A nanobody against a Flammeovirgaceae arsenate reductase

A lone tyrosine stands out among the lysines, glutamines and leucines of this site on arsenate reductase from Flammeovirgaceae. The site is mostly helical, with a loop near the N-terminus alongside. All structures and outcomes here are model predictions, and none has been checked in the lab.

The target sequence, possibly one domain of the protein: MHKIGDPSTIELYVRKDEYKDKQTIALAKSLGRNVHVHDIGTDAFTKTIWKDILKKLNLTPKELMNKANPYYQKNIRGKDFDSEGWLDVLMHHPFLIKAPIAVWKNKVKLLNSPQDLLKI

The starting nanobody: QVQLQESGGGLVQPGGSLTLSCAASGYIYSNSIMGWFRQAPGKENEGVAAIQLSNGDTTYADSVKGRFTISRDNAKDTVYLRMNSLKPEDTAIYYCASFYFDPETEKYYPYWGQGTQVTVSS

Backbone model:
């Protein structure tokens, strides 16, 4: 009764060393969900995976980057690429990718706080 | 140990309003998330609304956004769910829950209330 009885696996794209992201993983587990964790900081990902995530988020690769990051401001700000070029920038700078991202039942959400998990 | 007790449920006509209360006994950490969940007969338990106690940030299920408001009493460990424009689909047992994140163990510790019935019927 006190657990969310949903057999579907939630996929979480996170930075395991970030406090907010650790909270997100832990909250998903406390709700009784099956959780599959992908560490953006250490795992290898394909362009196909990121294209799918971006499409479902309805975001461009540039919009998924943390533009407040000093590296972005120093080395990327002001440059112009086509769509595939921006995807290459994202793929080469995974530390710039905004997280956490939750994937569940073909829905994708960029989470602003751990409690955003509770609405899915 | 935290104990949660819901109140304010009842029978109401479609279009009506109710306010649920969740009173905590025992200590609630200021970094806890408190929320409302509901379960209708034959359906899965679903999240309705949540509030982060540390900063007041709220989140809502799409099915209740614009109709329900979660709030808290800053002086008490009490959380409210104001439910307006109620529909038959809102009929369920409503549960209050509290989630505390312990940075030492890196786990959330959930506490659940016993539930209060809300019935929306002509």
């Amino acid at each position: 009764m006190h657990k969310i009885g949903d057999p579907s696996t939630i996929e979480l794209y996170v930075r395991k060393d970030e406090y907010k992201d650790k909270q997100t993983i832990a909250l998903a587990k406390s709700l009784g969900r099956n959780v599959h964790v992908h560490d953006i900081g250490t795992d290898a990902f394909t362009k196909t995976i990121w294209k799918d995530i971006l499409k479902k988020l309805n975001l461009t690769p540039k919009e998924l980057m943390n533009k407040a990051n000093p590296y972005y401001q120093k080395n990327i700000r002001g440059k112009d690429f086509d769509s595939e070029g921006w995807l290459d920038v994202l793929m080469h700078h995974p530390f710039l990718i905004k997280a956490p991202i939750a994937v569940w039942k073909n829905k994708v959400k960029l989470l602003n706080s751990p409690q955003d998990l509770l609405k899915i | 140990q935290v104990q949660l007790q819901e109140s304010g449920g009842g029978l109401v006509q479609p279009g009506g309003s109710l306010t649920l209360s969740c009173a905590a006994s025992g200590y609630i950490y200021s970094n806890s998330i408190m929320g409302w969940f509901r379960q209708a007969p034959g359906k899965e338990n679903e999240g309705v609304a949540a509030i982060q106690l540390s900063n007041g940030d709220t989140t809502y299920a799409d099915s209740v956004k614009g109709r329900f408001t979660i709030s808290r009493d800053n002086a008490k460990d009490t959380v409210y769910l104001r439910m307006n424009s109620l529909k038959p689909e809102d009929t369920a047992i409503y549960y209050c829950a509290s989630f505390y994140f312990d940075p030492e163990t890196e786990k959330y510790y959930p506490y659940w209330g016993q539930g209060t019935q809300v019935t929306v019927s002509s």

Numbering runs sequentially along each chain, without an antibody scheme. Each step modifies the reference, the best nanobody so far, and is compared with it. Only a superior variant replaces it.

Problem: What does Y108->W do in CDR3?

Solution: It is inferior by the score. Y108 lies against target Q23, A26 and L27, while the tryptophan variant cannot be placed reliably. The larger ring may not fit against this helix.

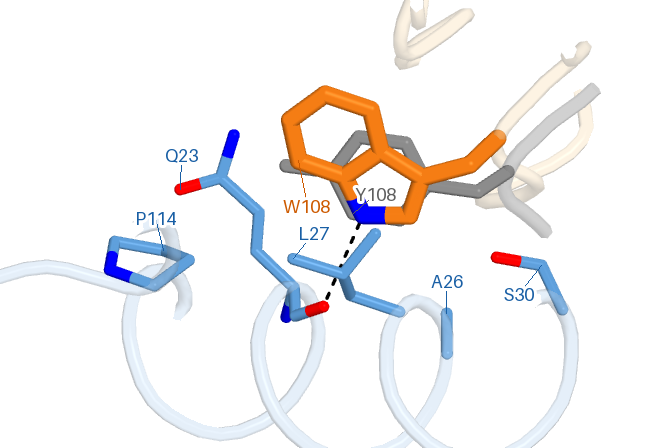
Y108->W near target Q23, A26 and L27, with the old side chain gray, the new one orange and target residues blue. In every panel, a dashed line is a polar contact in that particular model; the text counts only contacts that most of the models share.

Problem: How does A50->H/T59->Y fare in CDR2?

Solution: By the score, the pair is far inferior. A50 rests on target L118, and T59 touches target Q115 and hydrogen-bonds to D116. The variant's placement is uncertain. Crowding is plausible, but neither substitution can be singled out.

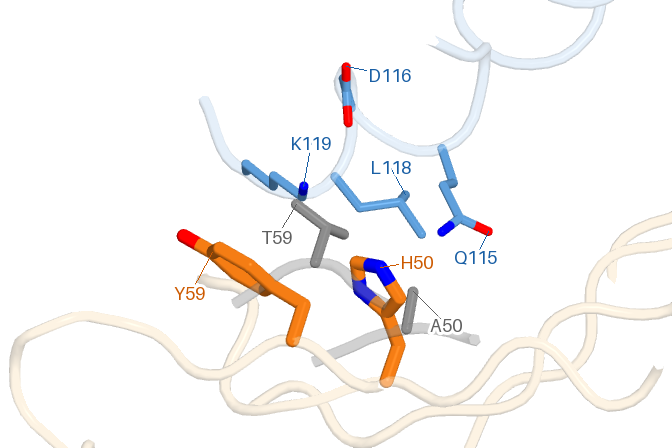
A50->H/T59->Y beside target Q115, D116, L118 and K119.

Problem: What about Q52->L, also in CDR2?

Solution: The score is essentially level, so the reference stays. Both side chains only graze target Q115, which may be why losing the amide matters little.

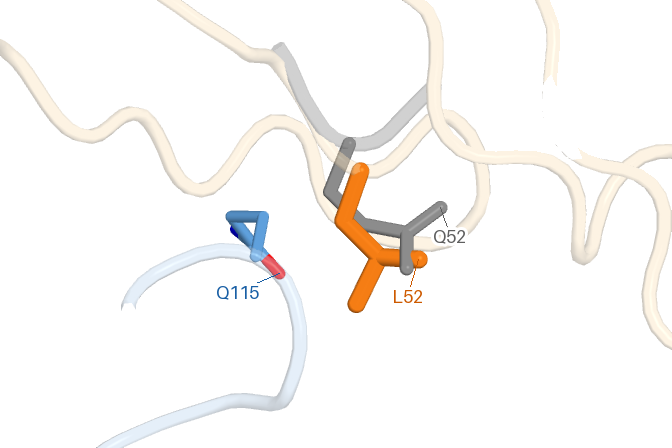
Q52->L beside target Q115.

Problem: What follows from E106->D in CDR3?

Solution: It roughly ties with the reference and is not kept. E106 forms a salt bridge with target K22, whereas the shorter aspartate only brushes target A26. The bridge seems dispensable here.

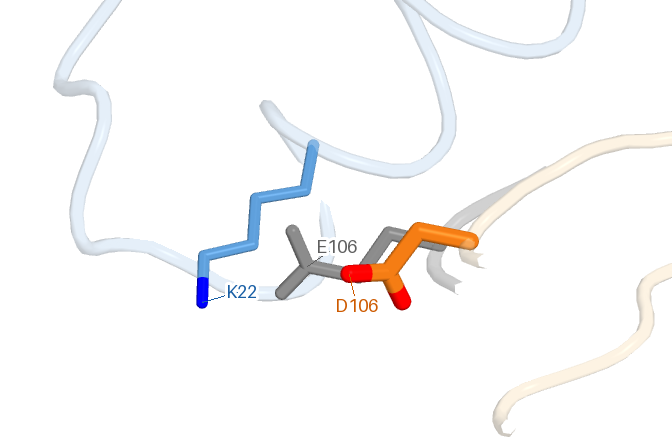
E106->D beside target K22.

Problem: How does CDR3 take F99->W/Y108->E?

Solution: The pair is superior by the score and becomes the reference. F99 sits on target L27 and L31. W99 leaves L31, spreads over Q23, A26, L27 and S30, and hydrogen-bonds to S30. E108 trades the tyrosine's contacts for one with target S30. The tryptophan may fill space the tyrosine vacates, but the credit cannot be divided.

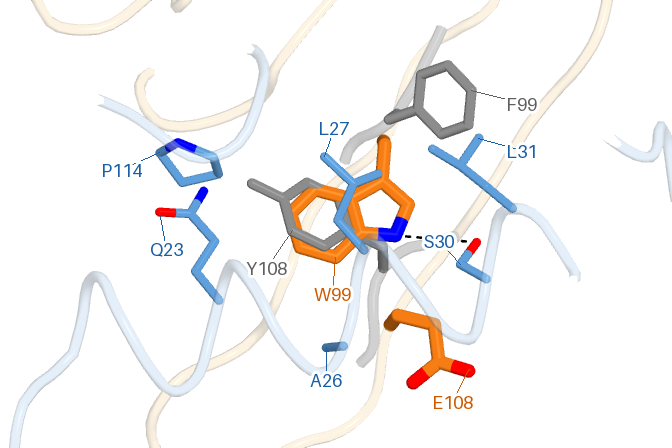
F99->W/Y108->E among target Q23, A26, L27, S30 and L31.

Problem: What does Q52->L do on this reference?

Solution: Here it is superior, and it is kept. Leucine adds only faint contacts with target S113 and P114. Nearby, however, binder N31 gains a backbone hydrogen bond to target Q23, binder I33 meets target P114, and binder D57 hydrogen-bonds to target N112. The benefit may be indirect, through better seating of the loops.

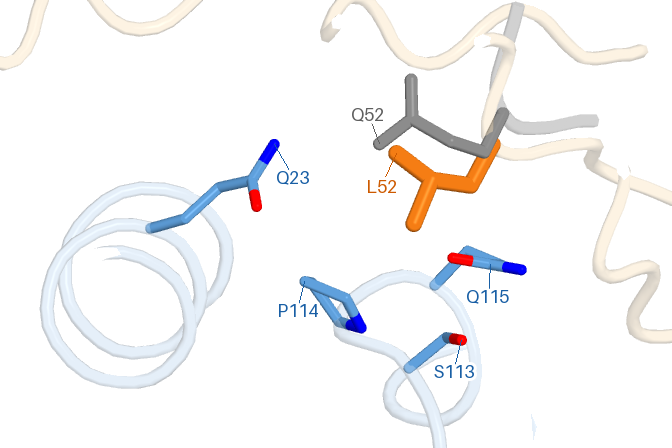
Q52->L near target Q23, S113, P114 and Q115.

Problem: What if the charge is reversed with E108->R?

Solution: The score rates it far inferior. E108 hydrogen-bonds to target S30 in the reference, while the arginine variant has no dependable placement. A long, positive side chain may be awkward on a helix bearing target K22 and K29.

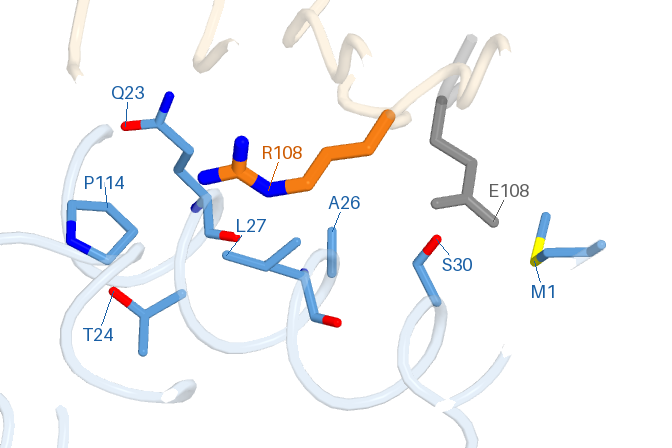
E108->R laid onto the earlier design's pose, near target A26, L27 and S30.

Problem: What comes of L52->G/P110->N, spanning CDR2 and CDR3?

Solution: The result is inferior by the score. Of leucine's light contacts, glycine keeps only target Q115, and the hydrogen bonds from binder N31 to target Q23 and binder D57 to target N112 disappear. P110 skims target M1, and N110 skims S30 instead. This step alone cannot say which substitution is responsible.

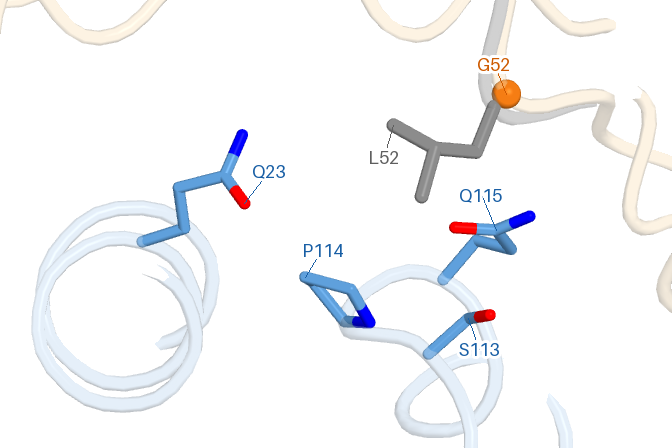
L52->G near target Q23, S113, P114 and Q115.

Problem: How does T59->E fare in CDR2?

Solution: It scores as far inferior. T59 nestles against target Q115, D116 and K119 and hydrogen-bonds to D116. The variant cannot be positioned with confidence, but replacing a hydroxyl with an acid beside an aspartate is a likely cause.

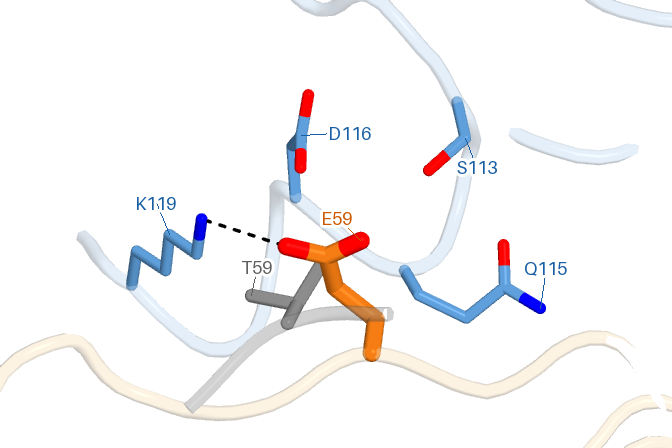
T59->E beside target Q115, D116 and K119.

Problem: What happens with the reversal W99->F?

Solution: Phenylalanine is superior by the score and is carried forward. It gives up the hydrogen bond to target S30 and returns to L27 and L31. Binder E108 now reaches target A26 and L27, and binder A50 meets target L118. With L52 and E108 present, a plain hydrophobic ring seems to suit the two leucines better.

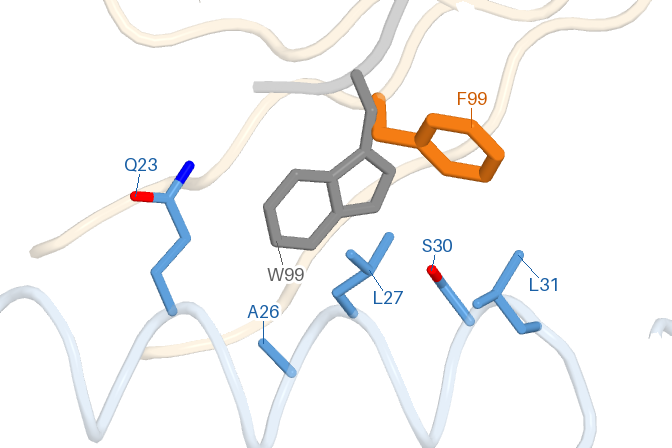
W99->F among target Q23, A26, L27, S30 and L31.

Problem: What does I33->K do in CDR1?

Solution: The variant is far inferior to the reference. I33 rests against target Q115, and with lysine no trustworthy arrangement emerges. Burying an unpaired charge here may be too costly.

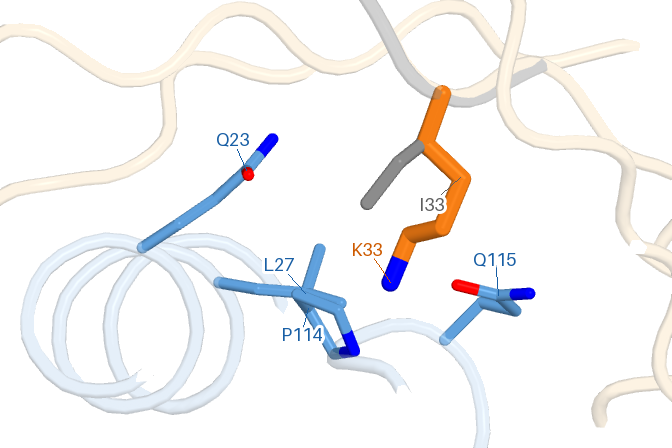
I33->K laid onto the earlier design's pose, near target Q23, L27, P114 and Q115.

Problem: How does the larger side chain of L52->W fare?

Solution: By the score it is inferior. Tryptophan presses on target Q23, S113 and P114, where leucine makes only glancing contacts with Q23, P114 and Q115. The added packing does not pay, and the contacts do not show why.

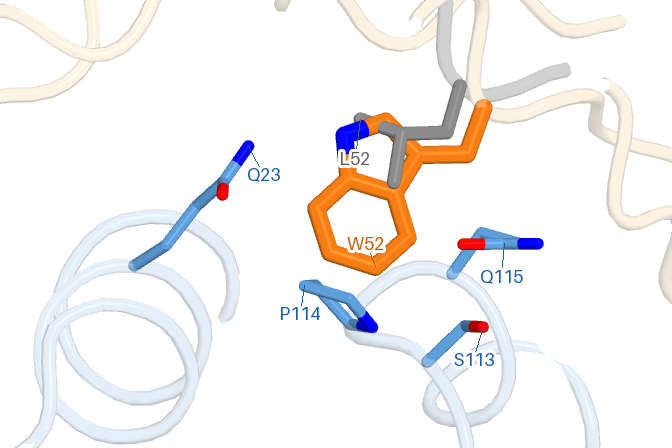
L52->W near target Q23, S113, P114 and Q115.

Problem: What does T59->E do with F99 restored?

Solution: Again it is far inferior. E59 forms a salt bridge with target K119, but loses threonine's hydrogen bond to D116 and puts its negative charge close to that aspartate. Binder D57 also loses a hydrogen bond to target S113. Repulsion and lost bonds probably outweigh the bridge.

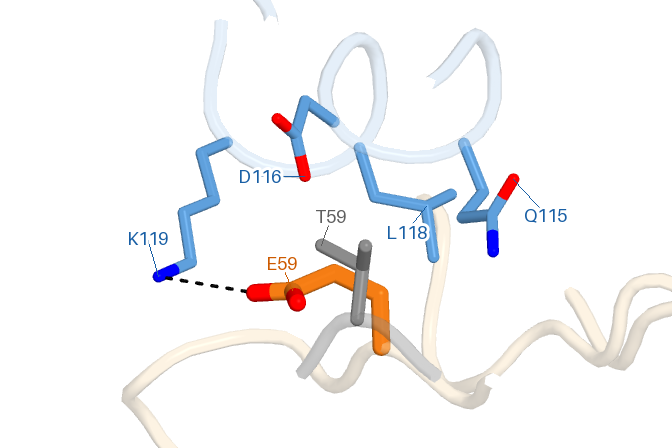
T59->E beside target Q115, D116, L118 and K119.

Problem: What does P110->N do alone?

Solution: It is superior by the score and joins the reference. Proline only brushes target S30, whereas asparagine's amide hydrogen-bonds to it. Binder F101 gains a backbone hydrogen bond to target Y19, and binder I33 reaches target Q23, though a few contacts elsewhere are lost. This points to glycine as the trouble in L52->G/P110->N, although that reference still had W99.

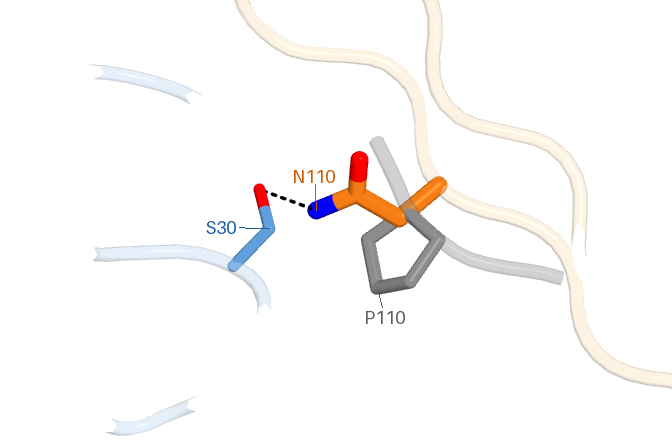
P110->N beside target S30.

Problem: What comes of L52->I/F101->Y?

Solution: The score puts the pair far below the reference, clearly inferior. L52 lightly touches target Q23 and S113 to Q115, while F101 in CDR3 lies across target Y19, K22, Q23 and A26. The variant's placement is unresolved, so neither the shifted branch nor the added hydroxyl can be blamed alone.

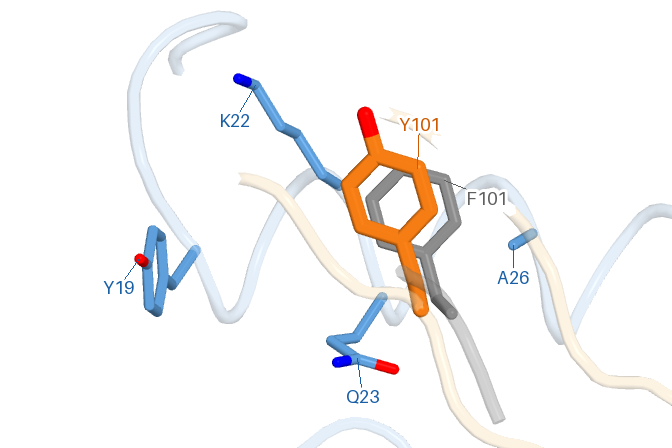
F101->Y near target Y19, K22, Q23 and A26.

The best design carries Q52->L/Y108->E/P110->N. It is far superior to the start by the score, and its interface is confidently predicted.

Its sequence: QVQLQESGGGLVQPGGSLTLSCAASGYIYSNSIMGWFRQAPGKENEGVAAILLSNGDTTYADSVKGRFTISRDNAKDTVYLRMNSLKPEDTAIYYCASFYFDPETEKEYNYWGQGTQVTVSS

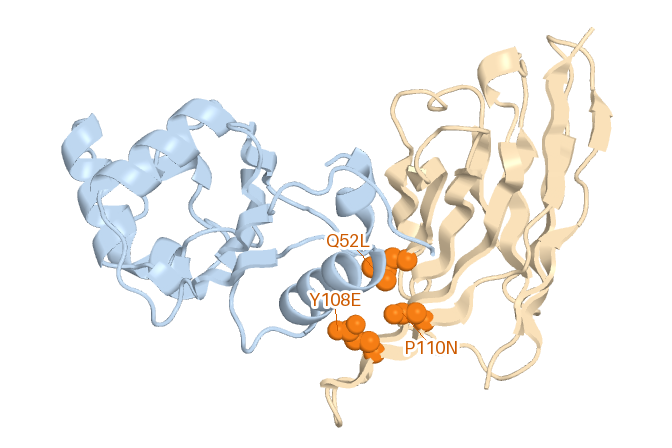
The final complex, with the target pale blue, the binder pale orange and side chains that differ from the start as orange spheres.

The predictions favor a binder that covers the target helix from Y19 to L31. Binder F99 supplies a hydrophobic ring for target L27 and L31, and binder F101 another for target Y19 to A26. Modest polar side chains, binder E108 and N110, hydrogen-bond to target S30. Framework F37 and W112 cover target I4, though they are never varied.

Around target P114 to K119, the predictions favor compact, uncharged residues: isoleucine at binder position 33, leucine at 52, and threonine at 59 for its bond to target D116. They disfavor an acid at 59, lysine at 33, arginine at 108, tryptophan at 52 or 108, and enlarging 50 and 59 together. Salt bridges and extra packing do not by themselves improve predicted binding.